# Minibinder substitutions against a Thermotogota L7ae family protein

A helical phenylalanine, together with an isoleucine and a leucine, forms a hydrophobic patch bordered by lysines and an arginine on this target, a 50S ribosomal protein L7ae family protein from Thermotogota. All structures and binding changes described here came from a computational model, not from measurement.

Target sequence: MGFEGYYEIKKDQELAGFLGIAAKTKKIVVGKDHIKSYLKTPKITKKLLILACDISEGQKKDWMHRGSYAGAKILYLCHTPKTLLAKAIGKTEVSAVAIADDRLIDGLVAKLGLS

Starting binder, 94 residues: MSRSEIIDALFKALEIIAEARERRAKDKEEEERGKDFVIRLLKHLLKFLAYGRDRKERGRFYKRNFRRILRKYLGDDSEEAKEFLRVFRELLRA

Co-folded model of the target and the binder:
């Protein structure tokens, strides 16, 4: 399962700090409806979605389909469950987080060696 | 301190910078400028972390691309900025 913008991230431990700062600067999107809207927004030129390792297979397939259609990058975090993903951004349980800033996406793409 | 622990400390120091700038902002424009600075710094930190363990290549990248941003921040006499720079110097040595 994959399209050009899908990546499985095994070394995901360092992303918690990044996500915390992205949350503090109000550059994240959480919530199914909010992320759907983000993916549909033409003004947002760069789109990146981060998925917890224990997201349901149905939710994962749905995000991959929507992300592929929107030209988004999708990062599947191999060792970060929903509870840890949520903790990084100050929430209780989150299966997916989007990044709403081109500079942060560029930095993350560079750090992870993504194309 | 391991490389991983130093990186975690850097992110925490940057979070503290973000909080301090938000707290000190006098208006919405200053708040947005503070957030933009933190975001720019985070972008460059992530790019710096993409370089491997080659100390000379990291030093060259820092001097060419990152030092100017850090020097601009050093004009702030804040304790948060000083702590970030102290931890960042530990990363350069790791």
């Amino acid at each position: 399962m994959g399209f050009e913008g899908y990546y499985e991230i095994k070394k995901d431990q360092e992303l918690a700090g990044f996500l915390g700062i992205a949350a503090k600067t109000k550059k994240i999107v959480v919530g199914k409806d909010h992320i759907k809207s983000y993916l549909k927004t033409p003004k947002i030129t760069k789109k990146l979605l981060i998925l917890a390792c224990d997201i349901s297979e149905g939710q994962k397939k749905d995000w991959m389909h929507r992300g592929s259609y929107a030209g988004a990058k999708i990062l599947y975090l191999c060792h970060t469950p929903k509870t840890l993903l949520a903790k990084a951004i100050g929430k209780t349980e989150v299966s997916a987080v989007a990044i709403a800033d081109d500079r942060l996406i560029d930095g993350l793409v560079a750090k992870l060696g993504l194309s | 301190m391991s490389r991983s622990e130093i990186i975690d400390a850097l992110f925490k120091a940057l979070e503290i910078i973000a909080e301090a700038r938000e707290r000190r902002a006098k208006d919405k424009e200053e708040e947005e400028r503070g957030k933009d600075f933190v975001i720019r710094l985070l972008k460059h930190l992530l790019k710096f972390l993409a370089y491997g363990r080659d100390r000379k290549e990291r030093g060259r990248f820092y001097k060419r691309n990152f030092r100017r941003i850090l020097r601009k921040y050093l004009g702030d006499d804040s304790e948060e900025a000083k702590e970030f720079l102290r931890v960042f110097r530990e990363l350069l040595r790791a």

The binder's first helix lay along target Glu14, Gly17, Ile21 and Lys24. Its second helix crossed the patch of target Phe18, Ile21 and Leu104, reaching from Thr25 to Lys111. Each round changed the best binder so far, called the template, and was compared with it.

## Round 1: Ala50Val

The model indicated severely impaired binding for Ala50Val. Binder Ala50, in the second helix, had rested against target Lys111, but the variant could not be placed reliably. Valine is larger and branches next to the backbone, so it may have crowded a close approach between helices.

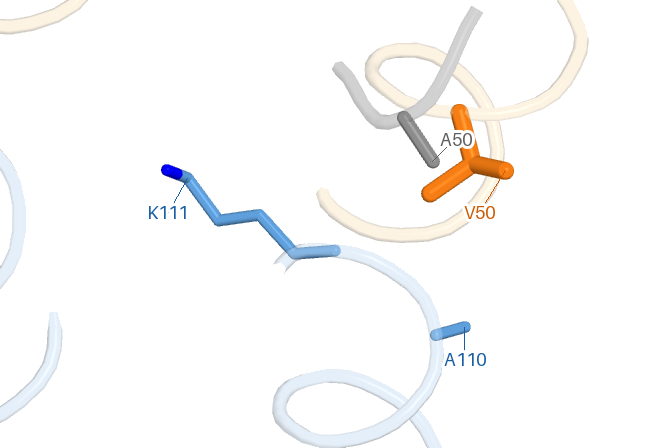
Ala50Val near target Ala110 and Lys111, with the old side chain gray, the new one orange and target residues blue. Throughout, dashed lines are the polar contacts of just the one model drawn; the text goes by what most predictions agree on, which may be fewer bonds.

## Round 2: Leu42Asp/Ala50Leu

The predicted interaction of Leu42Asp/Ala50Leu was far weaker than the template's, with no dependable binding mode. Binder Leu42 had packed against target Phe18, Ile21 and Leu104, where a carboxylate would be costly to bury. Leucine also added bulk at position 50, and the effects could not be separated.

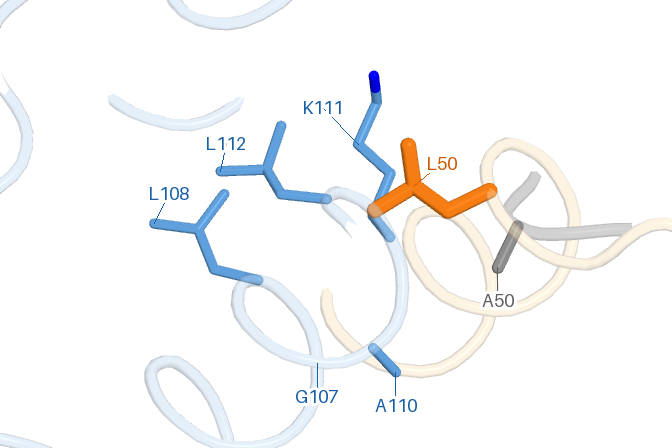
Ala50Leu, overlaid on the earlier design's pose, near target Gly107, Ala110 and Lys111.

## Round 3: Leu42Ile

Per the model, Leu42Ile probably impaired recognition greatly. Isoleucine still touched target Phe18, Ile21 and Leu104, so lost partners were not the explanation. Its different branching may have fitted the patch, or the binder's own helix, less well.

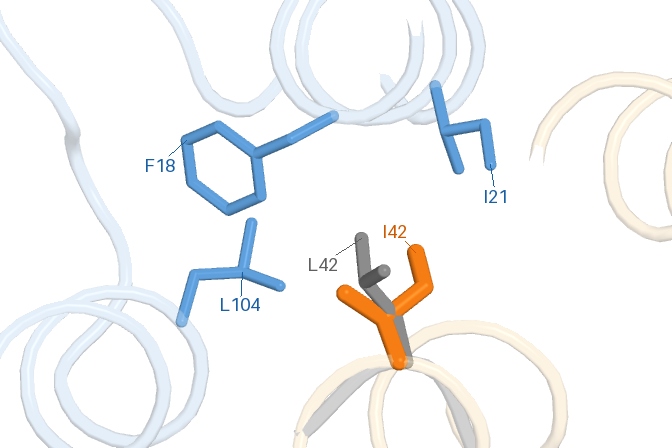
Leu42Ile beside target Phe18, Ile21 and Leu104.

## Round 4: Lys43Gly

The expected effect of Lys43Gly on affinity was detrimental. Binder Lys43 had lain against target Arg103, whereas glycine only grazed Arg103, Leu104 and Gly107. A new contact from binder Lys47 to target Asp106 apparently could not offset the lost packing or glycine's tendency to loosen helices.

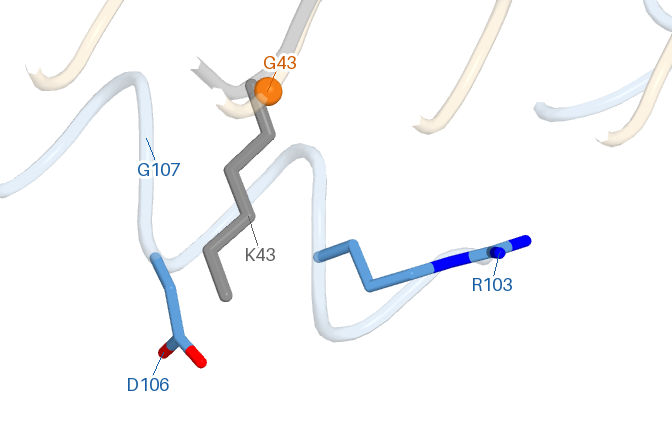
Lys43Gly near target Arg103, Asp106 and Gly107.

## Round 5: Ile39Val

Model output for Ile39Val showed improved binding, and this variant became the template. In the binder's second helix, valine kept isoleucine's contacts with target Thr25, Lys27, Arg103 and Leu104. The contacts did not explain the gain, though one carbon fewer may have eased a tight fit.

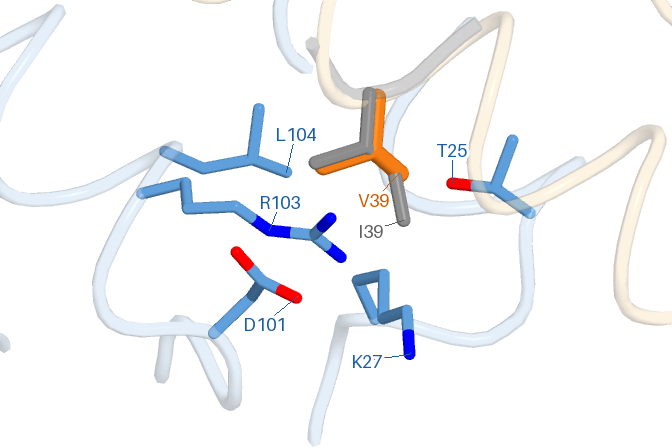
Ile39Val among target Thr25, Lys27, Asp101, Arg103 and Leu104.

## Round 6: Phe11Leu

The Phe11Leu variant lost much of the template's computed binding strength. Both side chains reached from the binder's first helix to target Gly17 and Ile21. Glycine leaves a flat spot on a helix, which an aromatic ring plausibly covered better than leucine.

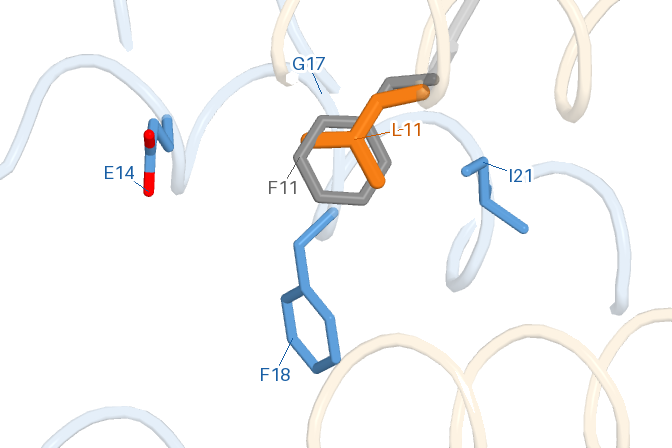
Phe11Leu near target Glu14, Gly17, Phe18 and Ile21.

## Round 7: Leu42Tyr

Leu42Tyr was predicted to harm recognition severely, and no credible complex emerged. The space that binder Leu42 filled among target Phe18, Ile21 and Leu104 was probably ill suited to a large ring with a polar hydroxyl.

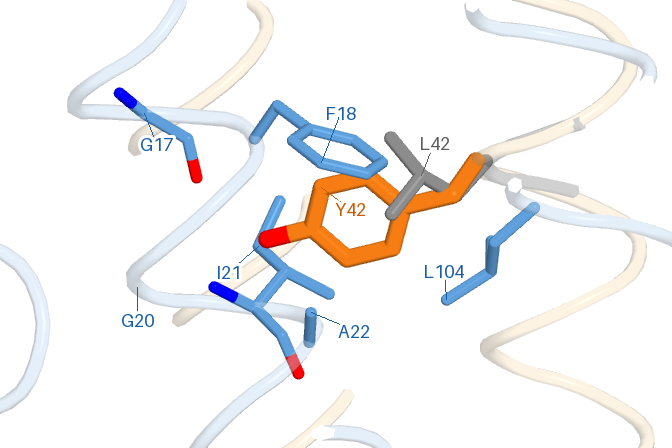
Leu42Tyr, overlaid on the earlier design's pose, near target Phe18, Ile21 and Leu104.

## Round 8: Leu46Ile

For predicted affinity, Leu46Ile was strongly detrimental. Like leucine, isoleucine met target Phe18, Gly107 and Lys111 from the binder's second helix. However, binder Leu49 lost target Lys111 while binder Lys47 gained target Gly107, suggesting that the altered shape shifted the helix.

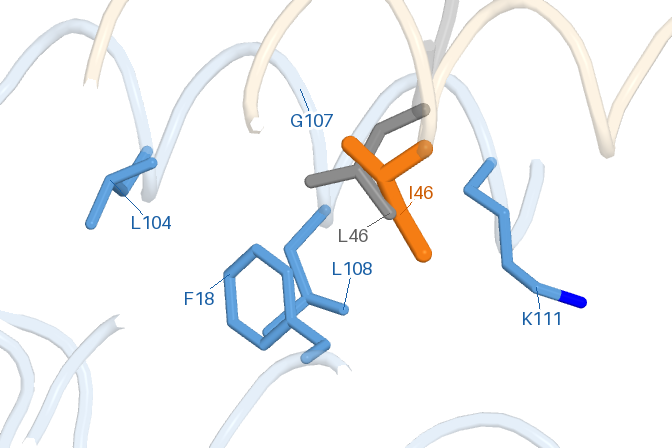
Leu46Ile beside target Phe18, Gly107 and Lys111.

## Round 9: Lys43Trp

The model returned essentially unaltered binding for Lys43Trp, and the template kept lysine. Tryptophan leaned on target Arg103 as lysine had. Given the glycine result, this position seemed to need a side chain to pack there, but not a positive charge.

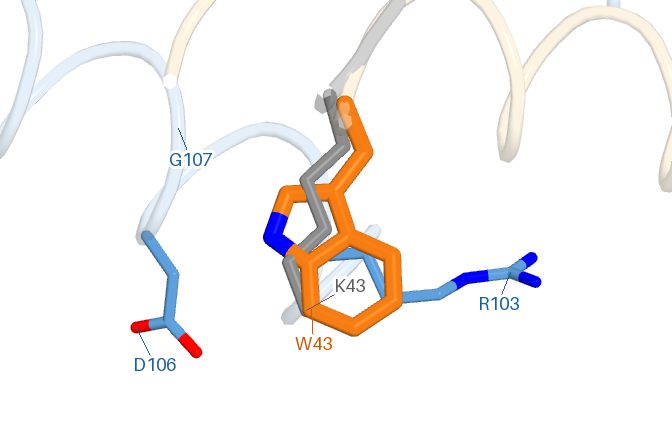
Lys43Trp near target Arg103, Asp106 and Gly107.

## Round 10: Leu42Ile

On the Val39 template, Leu42Ile gave a much weaker predicted interaction. Contacts with target Phe18, Ile21 and Leu104 persisted, and binder Glu15 and Val38 now also touched target Ile21. As in round 3, the contacts did not account for the loss, pointing to side-chain shape.

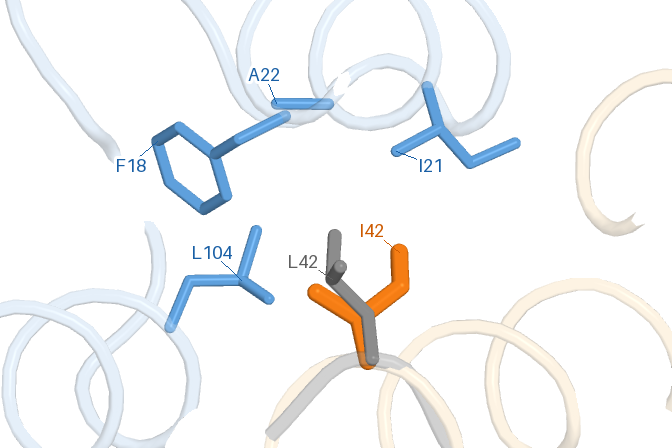
Leu42Ile beside target Phe18, Ile21, Ala22 and Leu104.

## Round 11: Ile7His/Ala50Tyr

According to the model, Ile7His/Ala50Tyr probably damaged recognition badly, leaving the binder's placement uncertain. In the template, binder Ile7 in the first helix touched target Glu14, and binder Ala50 now sat against target Ala110. Tyrosine may have crowded that spot, but the more polar histidine could also have contributed.

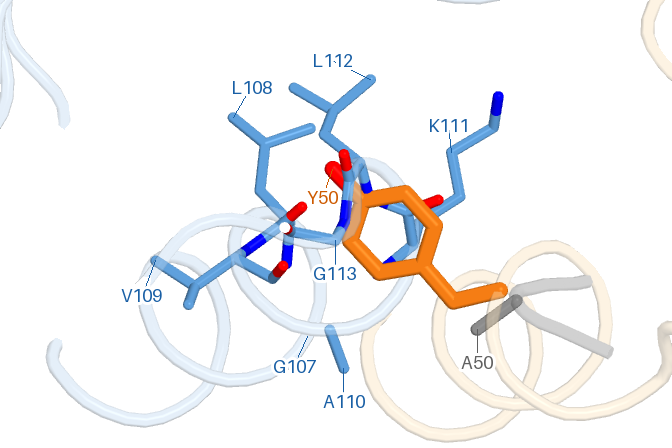
Ala50Tyr, overlaid on the earlier design's pose, near target Gly107, Ala110 and Lys111.

## Round 12: Arg3Tyr/Leu46Asp

The computed effect of Arg3Tyr/Leu46Asp on affinity was highly detrimental, and no reliable arrangement was found. Binder Arg3, early in the first helix, had no stable target contact. The likelier cause, though not isolated, was placing a charge where binder Leu46 had packed against target Phe18, Gly107 and Lys111.

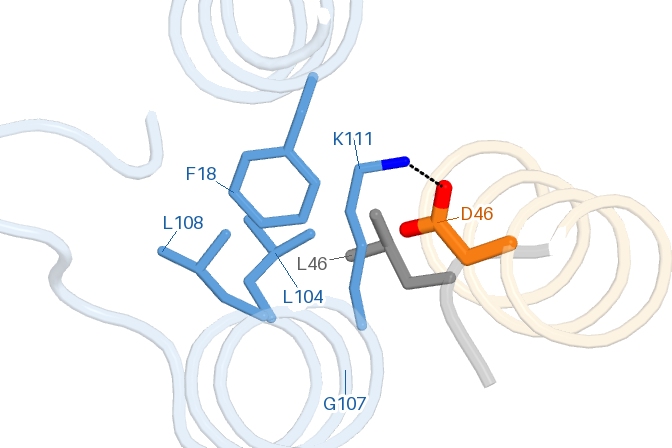
Leu46Asp near target Phe18, Gly107 and Lys111.

## Round 13: Arg3Phe/Lys35Arg

Modelled binding was about unchanged for Arg3Phe/Lys35Arg, which was not carried forward. Binder Phe3 made no lasting target contact. In the second helix, Arg35 kept lysine's contact with target Thr25 and added packing against target Lys26, but still held a positive charge near that lysine.

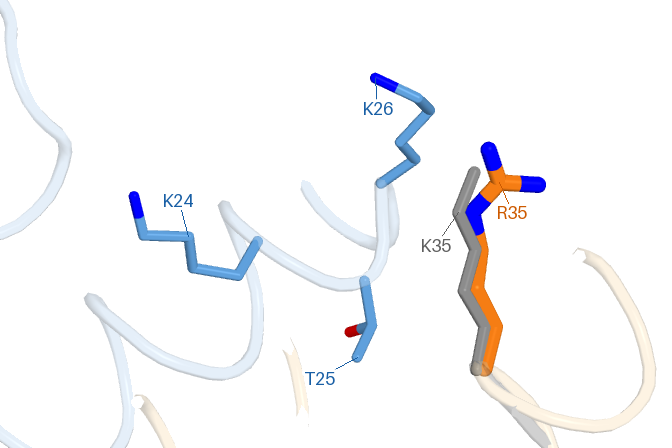
Lys35Arg near target Lys24, Thr25 and Lys26.

## Round 14: Lys43Glu

The Lys43Glu variant roughly kept the template's predicted strength and was not adopted. Glutamate packed against target Arg103 but brought its charge near the likewise negative target Asp106, while binder Lys47 gained target Gly107. With opposite charges as neighbours, position 43 may have had little to gain from either sign.

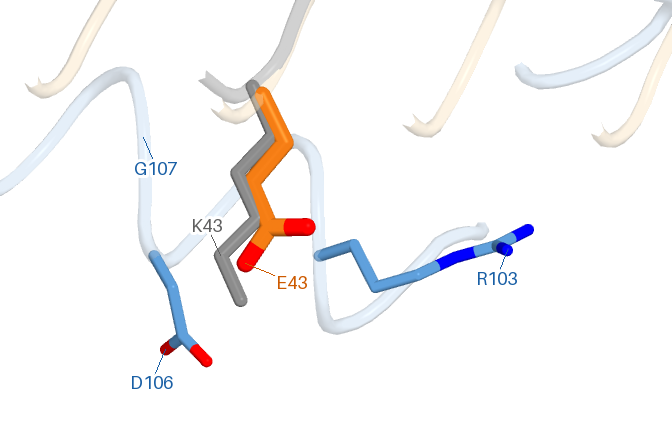
Lys43Glu near target Arg103, Asp106 and Gly107.

## Round 15: Val39Tyr/Leu49Tyr

Per the model, Val39Tyr/Leu49Tyr probably impaired recognition severely, with no trustworthy docking. Binder Val39 had nestled among target Thr25, Lys27, Arg103 and Leu104, and binder Leu49 had touched target Lys111. Crowding at position 39 would fit the advantage of valine over isoleucine, but either tyrosine could have been responsible.

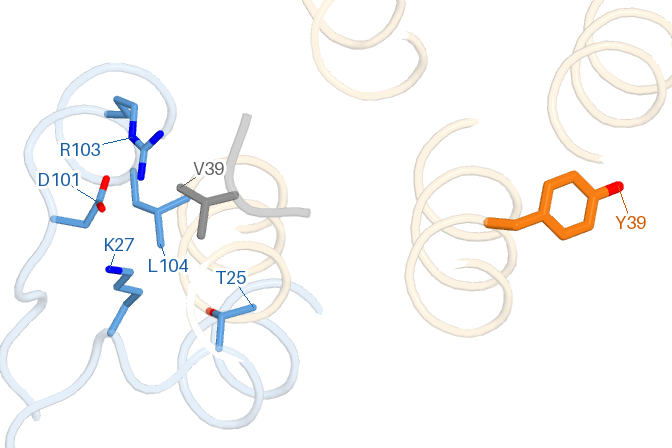
Val39Tyr, overlaid on the earlier design's pose, near target Thr25, Lys27, Arg103 and Leu104.

## Round 16: Lys35His/Leu46Asn

Lys35His/Leu46Asn was expected to be very detrimental to affinity. Binder His35 touched target Thr25 and Lys26 without lysine's charge repulsion. New salt bridges joined binder Glu22 and Glu31 to target Lys26, and binder Asp36 to target Lys27.

Binder Asn46, however, kept target Gly107 and Lys111 but lost Phe18, and binder Leu49 left target Lys111. The lost hydrophobic packing probably outweighed the new charge pairs, although neither substitution was tested alone.

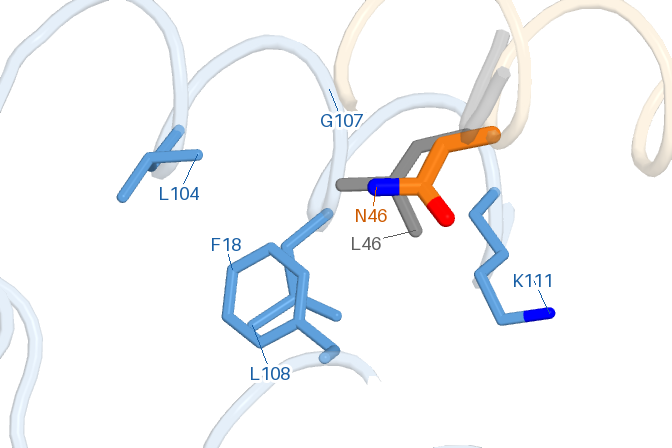
Leu46Asn near target Phe18, Gly107 and Lys111.

## Round 17: Asp8Asn/Asp77Glu

Model output for Asp8Asn/Asp77Glu showed improved binding, making it the new template. In the binder's first helix, Asp8 had lacked a stable target contact, whereas Asn8 brushed target Gln13, Glu14 and Gly17. Binder Ser4 gained packing and a hydrogen bond with target Glu14. Binder position 77, in a loop, had no persistent target contact before or after. Removing a negative charge near target Glu14 may have helped, but the gain could be credited only to the pair.

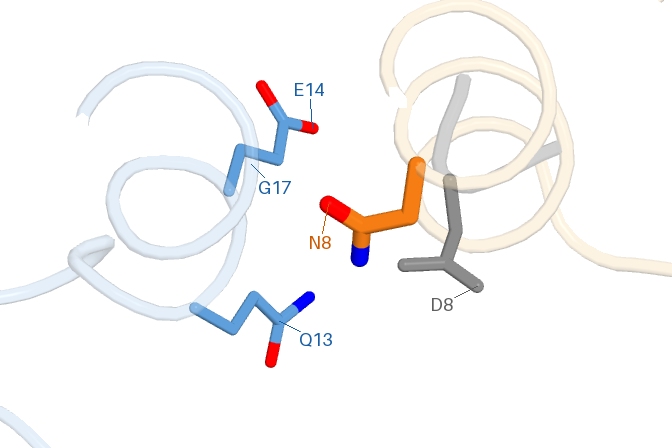
Asp8Asn near target Gln13, Glu14 and Gly17.

## The resulting design

The best design carried Asp8Asn/Ile39Val/Asp77Glu. It was predicted to bind better than the starting binder, with a confidently modelled interface.

Final sequence: MSRSEIINALFKALEIIAEARERRAKDKEEEERGKDFVVRLLKHLLKFLAYGRDRKERGRFYKRNFRRILRKYLGDESEEAKEFLRVFRELLRA

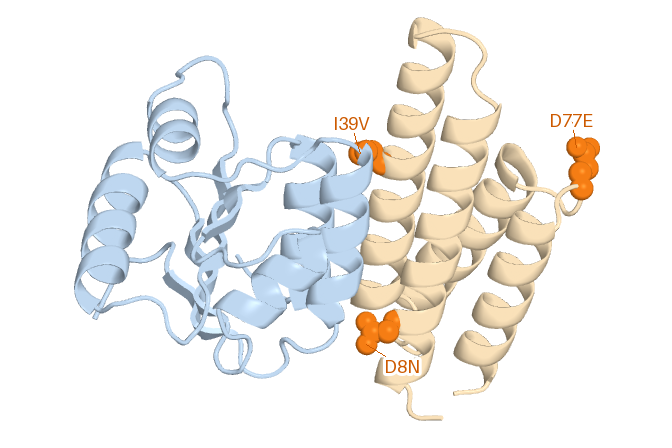
The final complex, with the target pale blue, the binder pale orange and side chains that differ from the start as orange spheres.

## What the target wants from a binder

The predictions favored closely fitted hydrophobic side chains at the centre: binder Leu42 against target Phe18, Ile21 and Leu104, Leu46 against target Phe18 and Gly107, and Phe11 over target Gly17 and Ile21. Even isoleucine for either leucine, or leucine for the phenylalanine, was heavily penalized.

On either side, they favored small residues: valine at binder position 39 and alanine at 50. Binder position 43 accepted lysine, tryptophan or glutamate against target Arg103, but fared worse with glycine. At the rim, the best design kept salt bridges from binder Glu19 to target Lys24 and binder Asp36 to target Arg103. It also placed binder Ser4 and neutral Asn8 beside target Glu14, although their separate contributions were untested.

The predictions argued against polar or charged residues at binder positions 42 and 46, added bulk at 50 and possibly 39, and relying on peripheral salt bridges to replace central packing.